Q: What is the target, and where does the binder sit?

A: It is a CsoR family transcriptional regulator from the Terrabacteria group. The site is a mostly helical surface, met by two helices of an 87-residue minibinder. All structures and binding effects here are computed, not measured, and may be mistaken.

Q: The target sequence is: MAESKRYRNEARDEREIKMLKNRLHRMIGQMQGIEKMIDEGRYCGDIILQIGALESALQSFGYMLLNEHLHCCVVNDIHTGKTETMDEVMELIKKLK

The starting binder is: SEEEALAQLIRRLPKVKAMRRRLGDALEGYVRQFKDSVIALNAAEAQGGGKGEKKAKETRAIIASLLSKIISTLDKLANADKLDEPD

A model of the two together, with the target as the first chain:
Amino acid sequence: MAESKRYRNEARDEREIKMLKNRLHRMIGQMQGIEKMIDEGRYCGDIILQIGALESALQSFGYMLLNEHLHCCVVNDIHTGKTETMDEVMELIKKLK
Amino acid sequence: SEEEALAQLIRRLPKVKAMRRRLGDALEGYVRQFKDSVIALNAAEAQGGGKGEKKAKETRAIIASLLSKIISTLDKLANADKLDEPD
């Protein structure tokens, strides 16, 4: 299988892109906050707690993308008797857990 | 304050992790049942006739219910880091 890059079948509108980017920008801000804590010489336990918060935010973002994919594609699979979308969802759940 | 934010994070992170584990396990279960139900639907449609049509109708209702649960669970997981729990 020579499938190295995959793309969505349908483009997102500008509102959808903005919502995703806004959430991603909050996570970028969390990383910048960790950088500042390093500059300030903060206790590593405090930094590790912020890393935990960032990990949680990334996992939630992953599930948001997965939910979007399900909404996009599952109805057609049901109509055609396929489980491809849900097979993908199961595999991606295992990576996010 | 900074001290309050850290204390809140200490309380929140274990709760978010526990919730994510519970919802993730439930999600896996629903997805497995959904896939099994699609296979059952294909078999009922291949059978045909009145008996096949009755089974297909019942199975479609199960699939719709499972899809609703999958979507609801994914939405909760997508917002798990934003717990609105009172102190």

With that binder as the baseline, could Leu27 to Ser plus Leu77 to Phe cost it some grip?

A: Yes, the predicted grip loosens greatly. Leu27 rests on target Ile93, while Leu77 touches target Tyr63 and makes a backbone hydrogen bond to target Ser60. The mutant cannot be placed reliably, and neither replacement can be blamed alone.

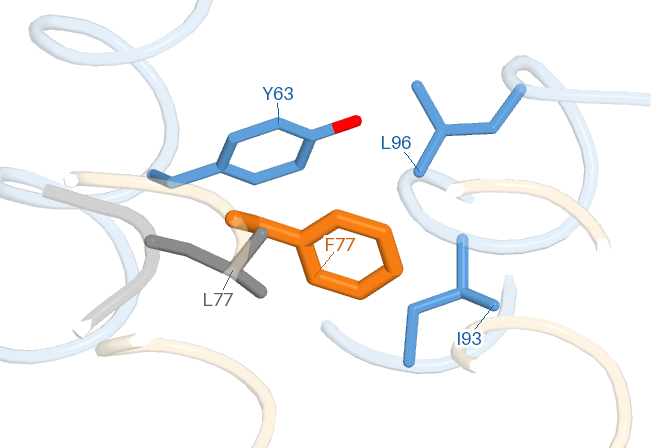
Leu77 to Phe, with the old side chain gray, the new one orange, and target Tyr63, Ile93 and Leu96 blue. Each close-up shows one of several predicted models, with close polar atoms joined by dashes; a bond that most other predictions lack is treated as absent in the text.

Q: Would swapping the baseline for the Leu77 to Tyr mutant improve our hit?

A: No, a large predicted setback. Again no trustworthy bound arrangement emerges. A bulky ring may not fit where leucine meets target Tyr63.

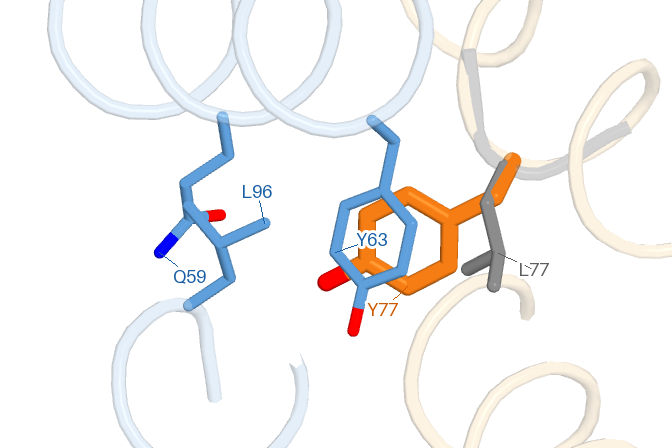
Leu77 to Tyr, with target Gln59, Tyr63 and Leu96.

Q: Any binding benefit from Ile71 to Phe?

A: Yes, a large predicted benefit. On the binder's second helix, isoleucine reaches only target His71, whereas phenylalanine also covers target Leu70 and Val74. The ring probably fills this largely nonpolar patch better, though first-helix contacts shift too. This mutant becomes the baseline.

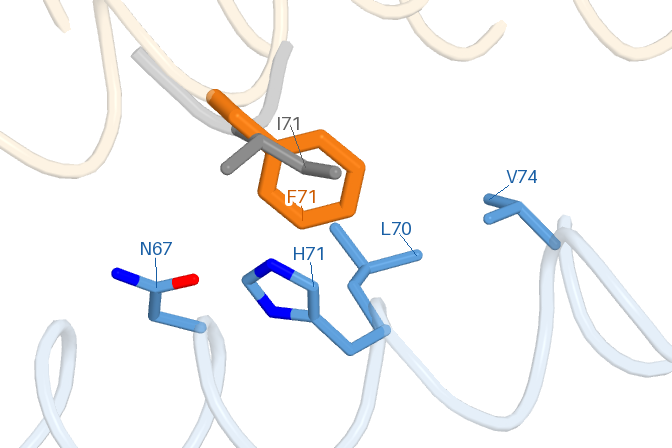
Ile71 to Phe, with target Asn67, Leu70, His71 and Val74.

Q: If a mutant with Arg32 to Glu and Asp81 to Arg were built, would it beat the baseline?

A: Probably not; they are predicted to be even. Glu32 stays against target Met90 and removes a like-charge pairing with target Lys94. Arg81 gives up aspartate's salt bridge to target Arg23 and hydrogen bonds to target Ser60. A gain and a loss may cancel.

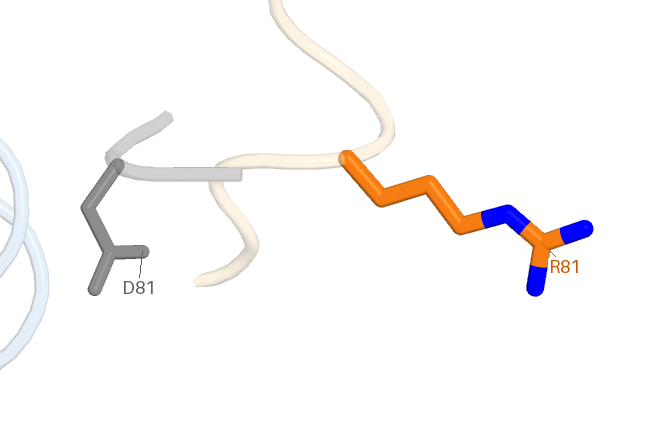
Asp81 to Arg, with the old binder laid onto the new pose and no target residue near enough to draw.

Q: After Leu77 to Met, how well does this binder bind?

A: Far less well, the prediction says. Methionine still touches target Tyr63, but the backbone hydrogen bond to target Ser60 disappears. Leucine's branched shape may seat the helix in a way flexible methionine does not.

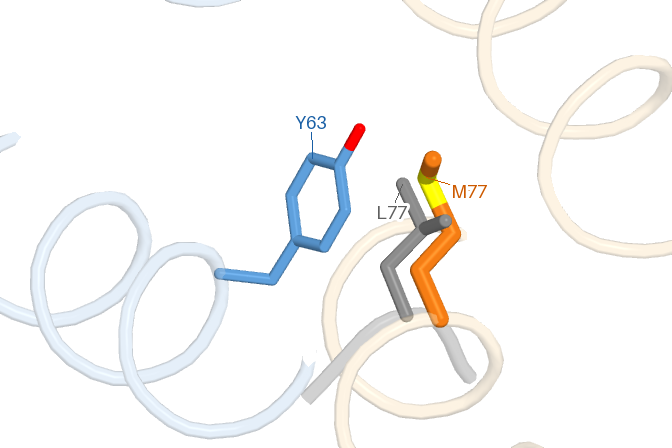
Leu77 to Met, with target Tyr63.

Q: In your opinion, does Ile39 to Ala push affinity up or down?

A: Neither direction, as modelled. Ile39, on the first helix, only grazes target Thr83, and alanine makes no lasting contact, so there seems little to lose.

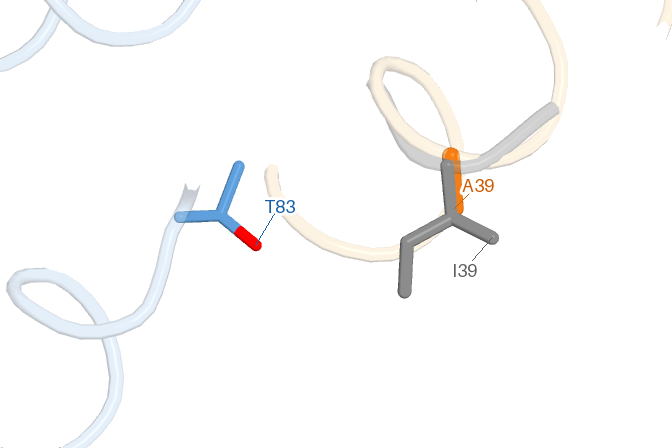
Ile39 to Ala, with target Thr83.

Q: Could Arg20 to Val with Ala78 to His weaken the grip?

A: No, the predicted grip stays about the same. Valine touches target Gln59 but lacks arginine's hydrogen bonds to it and to target Ser56. Histidine keeps alanine's backbone hydrogen bond to target Arg23 and its packing against target Tyr63 and Met64.

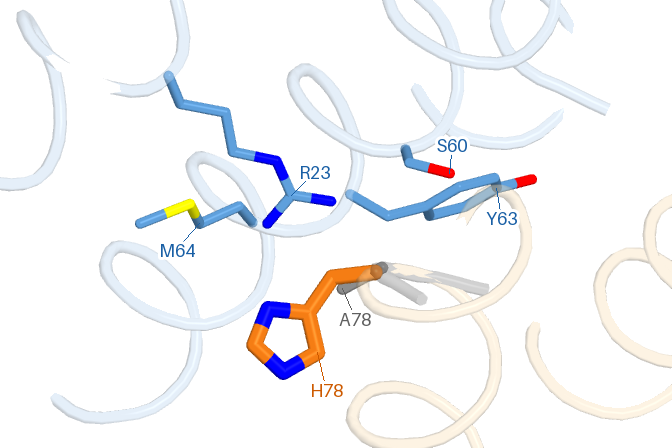
Ala78 to His, with target Arg23, Ser60, Tyr63 and Met64.

Q: Would trading the baseline for Leu74 to Phe plus Leu77 to Met be an improvement?

A: No, a predicted setback. Phe74 trades target Tyr63 and Leu66 for target Val89 and Ile93, and Met77 again lacks the bond to target Ser60. The drop is smaller than with Met77 alone, so the ring may partly compensate.

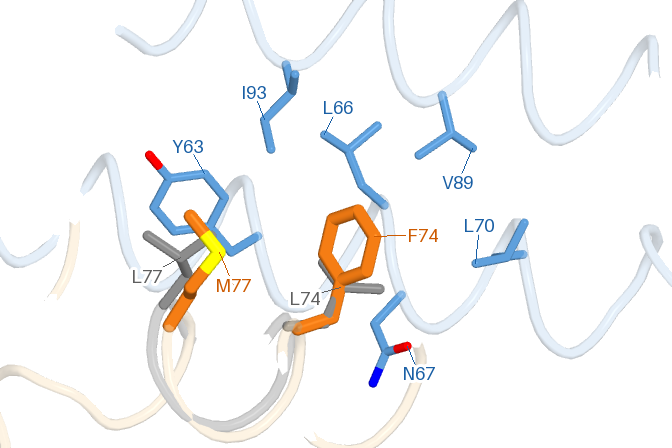
Leu74 to Phe and Leu77 to Met, with target Tyr63, Leu66, Asn67, Leu70, Val89 and Ile93.

Q: Any benefit from Ile10 to Ala?

A: Yes, a predicted benefit. In the baseline, Ile10 has no stable contact, while alanine settles against target Leu49. Nearby, binder Glu2 gains a salt bridge to target Arg42, and binder Leu6 and Leu9 meet target Asp46 and Ala53 respectively. A smaller side chain may let this end of the first helix lie closer. Ala10 joins Phe71 in the baseline.

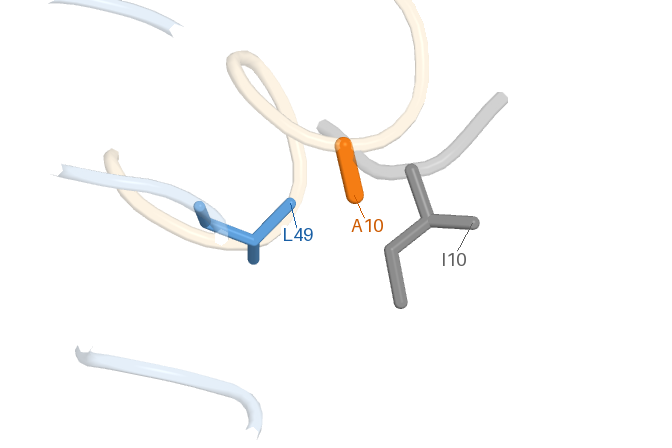
Ile10 to Ala, with target Leu49 and the old binder laid onto the new pose.

Q: Assuming the Asp25 to Gly mutant were built, would it outdo the baseline?

A: Probably not; it is expected to fall short. Aspartate forms a salt bridge with target Lys97, which glycine cannot supply. Glycine may also loosen the first helix.

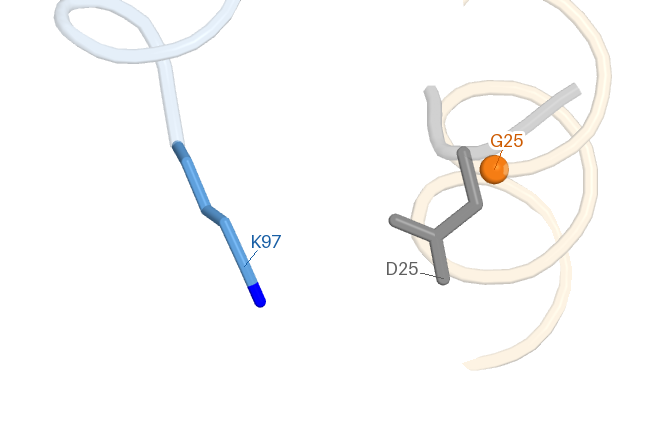
Asp25 to Gly, with target Lys97.

Q: How well does it bind after Leu13 to Gln?

A: About as well as before, by prediction. Glutamine keeps leucine's packing against target Leu49 and Gly52 and adds a hydrogen bond to the backbone of that Leu49. The cost of partly burying a polar group may offset the bond.

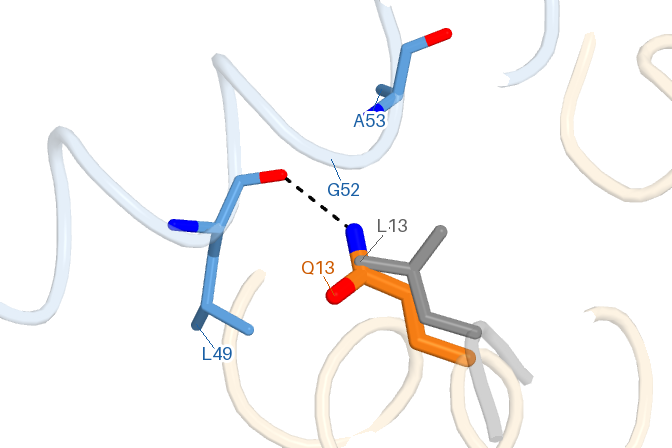
Leu13 to Gln, with target Leu49, Gly52 and Ala53.

Q: Which way do you think Leu27 to Val with Glu28 to Asp moves affinity?

A: Down, as computed. Val27 keeps target Ile93 but loses target Tyr63. Asp28 loses glutamate's salt bridges to target Lys94 and Lys97 and only brushes the surface. Both replacements shorten a side chain while keeping its character, which suggests that reach matters, though their shares cannot be separated.

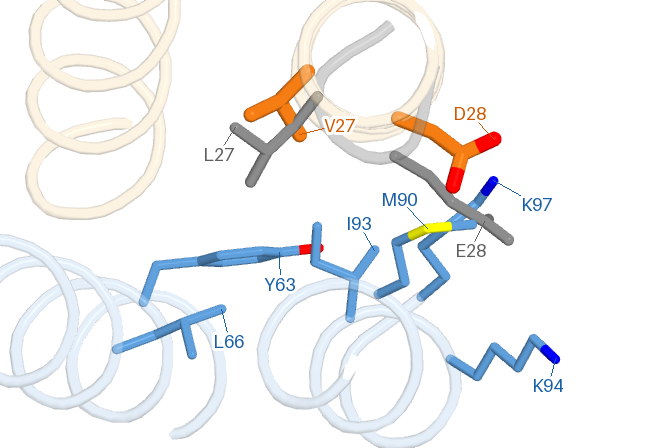
Leu27 to Val and Glu28 to Asp, with target Tyr63, Leu66, Met90, Ile93, Lys94 and Lys97.

Q: Could Glu28 to Trp plus Ala78 to Ile cost some grip?

A: No, the modelled grip is much as before. Tryptophan forfeits the salt bridges but lies across target Met90, Ile93 and Lys94, hydrogen bonding to the methionine's backbone. Isoleucine adds contact with target Asn67 and a backbone hydrogen bond to target Ser60. These additions may make up for the lost charge pairing.

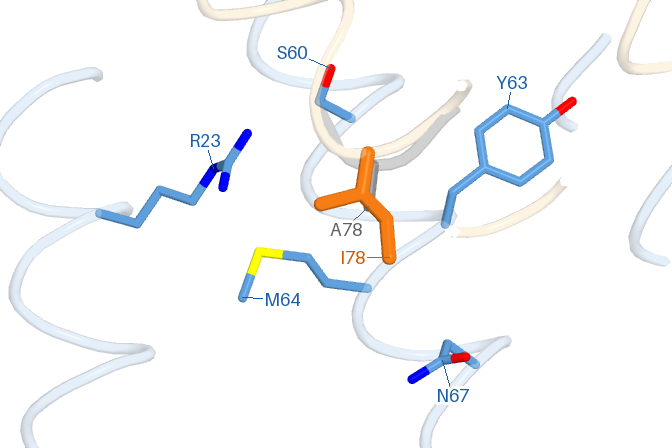
Ala78 to Ile, with target Arg23, Ser60, Tyr63, Met64 and Asn67.

Q: Would switching to the mutant with Leu9 to Ile and Ala78 to Gly improve our hit?

A: No, it is predicted to be a lateral change. Ile9 meets target Leu49 and Ala53 just as leucine does. Gly78 loses the packing against target Tyr63 and Met64 but retains the backbone bond to target Arg23, which needs no side chain.

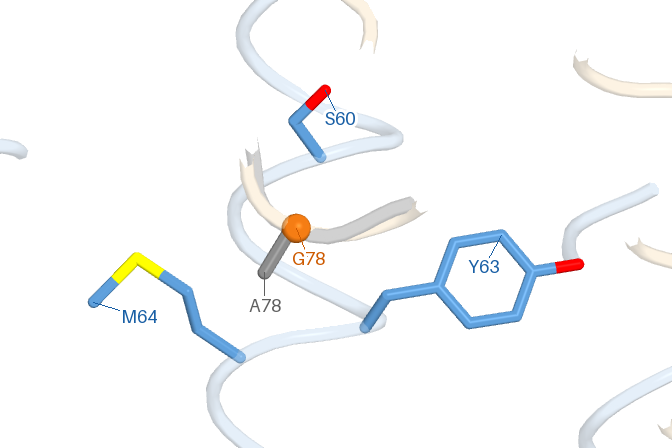
Ala78 to Gly, with target Ser60, Tyr63 and Met64.

Q: Any binding benefit from Arg20 to Thr with Asp84 to Leu?

A: Yes, a predicted benefit. Threonine keeps a hydrogen bond to target Gln59 while dropping arginine's contacts with target Ser56 and Tyr63. Leu84 skims target Ala53 and Ser56, where aspartate has no steady partner. Elsewhere, binder Lys17 gains a salt bridge to target Glu55. These contacts do not clearly explain the gain, and neither replacement earns the credit alone. Both enter the baseline.

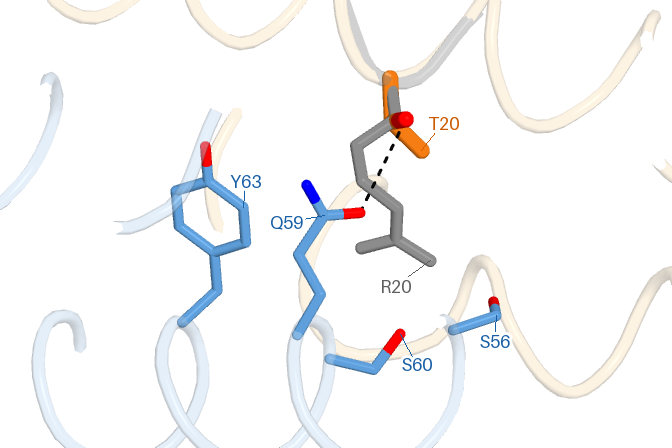
Arg20 to Thr, with target Ser56, Gln59, Ser60 and Tyr63.

Q: If built, would the Phe71 to Trp mutant beat that baseline?

A: Probably not; the prediction puts them level. Both rings cover target Leu70, His71 and Val74, so phenylalanine seems large enough already.

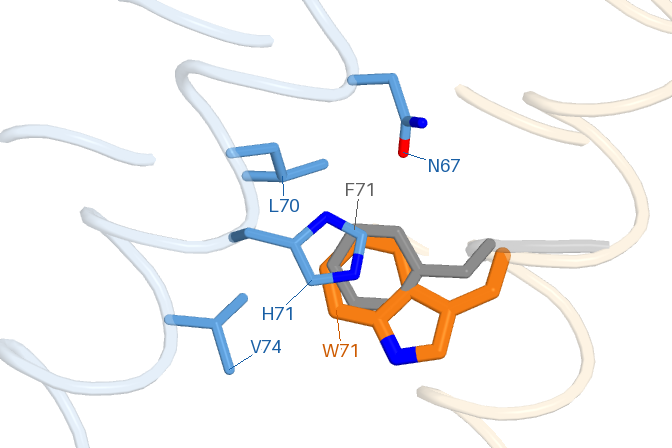
Phe71 to Trp, with target Asn67, Leu70, His71 and Val74.

Q: After Glu28 to Phe and Lys35 to Arg, how well does it bind?

A: About as well as before, as modelled. Phe28 loses the salt bridges but still lies against target Met90, Ile93 and Lys94. Arg35 preserves lysine's salt bridge to target Asp87 and also reaches target Met90. Packing may again stand in for charge.

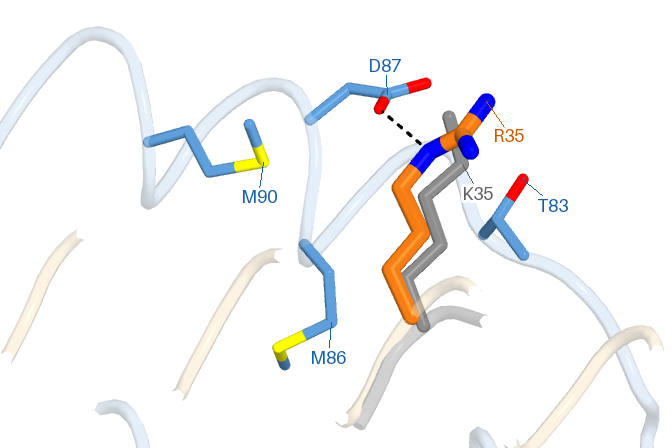
Lys35 to Arg, with target Thr83, Met86, Asp87 and Met90.

Q: Which design ranks best overall?

A: The one carrying Ile10 to Ala, Arg20 to Thr, Ile71 to Phe and Asp84 to Leu, which is predicted to bind far better than the start, with a confidently modelled interface.

Its sequence is: SEEEALAQLARRLPKVKAMTRRLGDALEGYVRQFKDSVIALNAAEAQGGGKGEKKAKETRAIIASLLSKIFSTLDKLANADKLLEPD

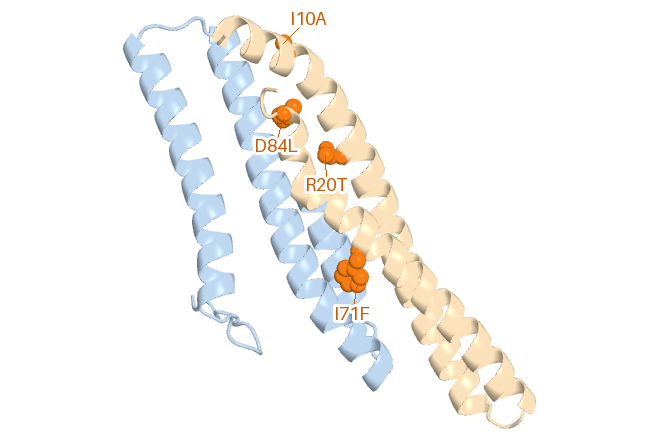
The final complex, with the target pale blue, the binder pale orange, and side chains that differ from the start as orange spheres.

Q: What does this target want from a binder?

A: The predictions favor a nonpolar core: an aromatic ring at binder position 71 against target Leu70, His71 and Val74, and leucine at 77 beside target Tyr63. Binder Leu27, Val31, Phe34 and Leu74 extend that surface. They also favor small alanine at binder position 10, aspartate at 25 facing target Lys97, and Thr20 together with Leu84. Binder position 28 seems to need reach, from glutamate or a ring, while 78 appears tolerant, though both readings rest on paired replacements.

The predictions argue against methionine or an aromatic ring at binder position 77, glycine at 25, and shortening 27 and 28 together.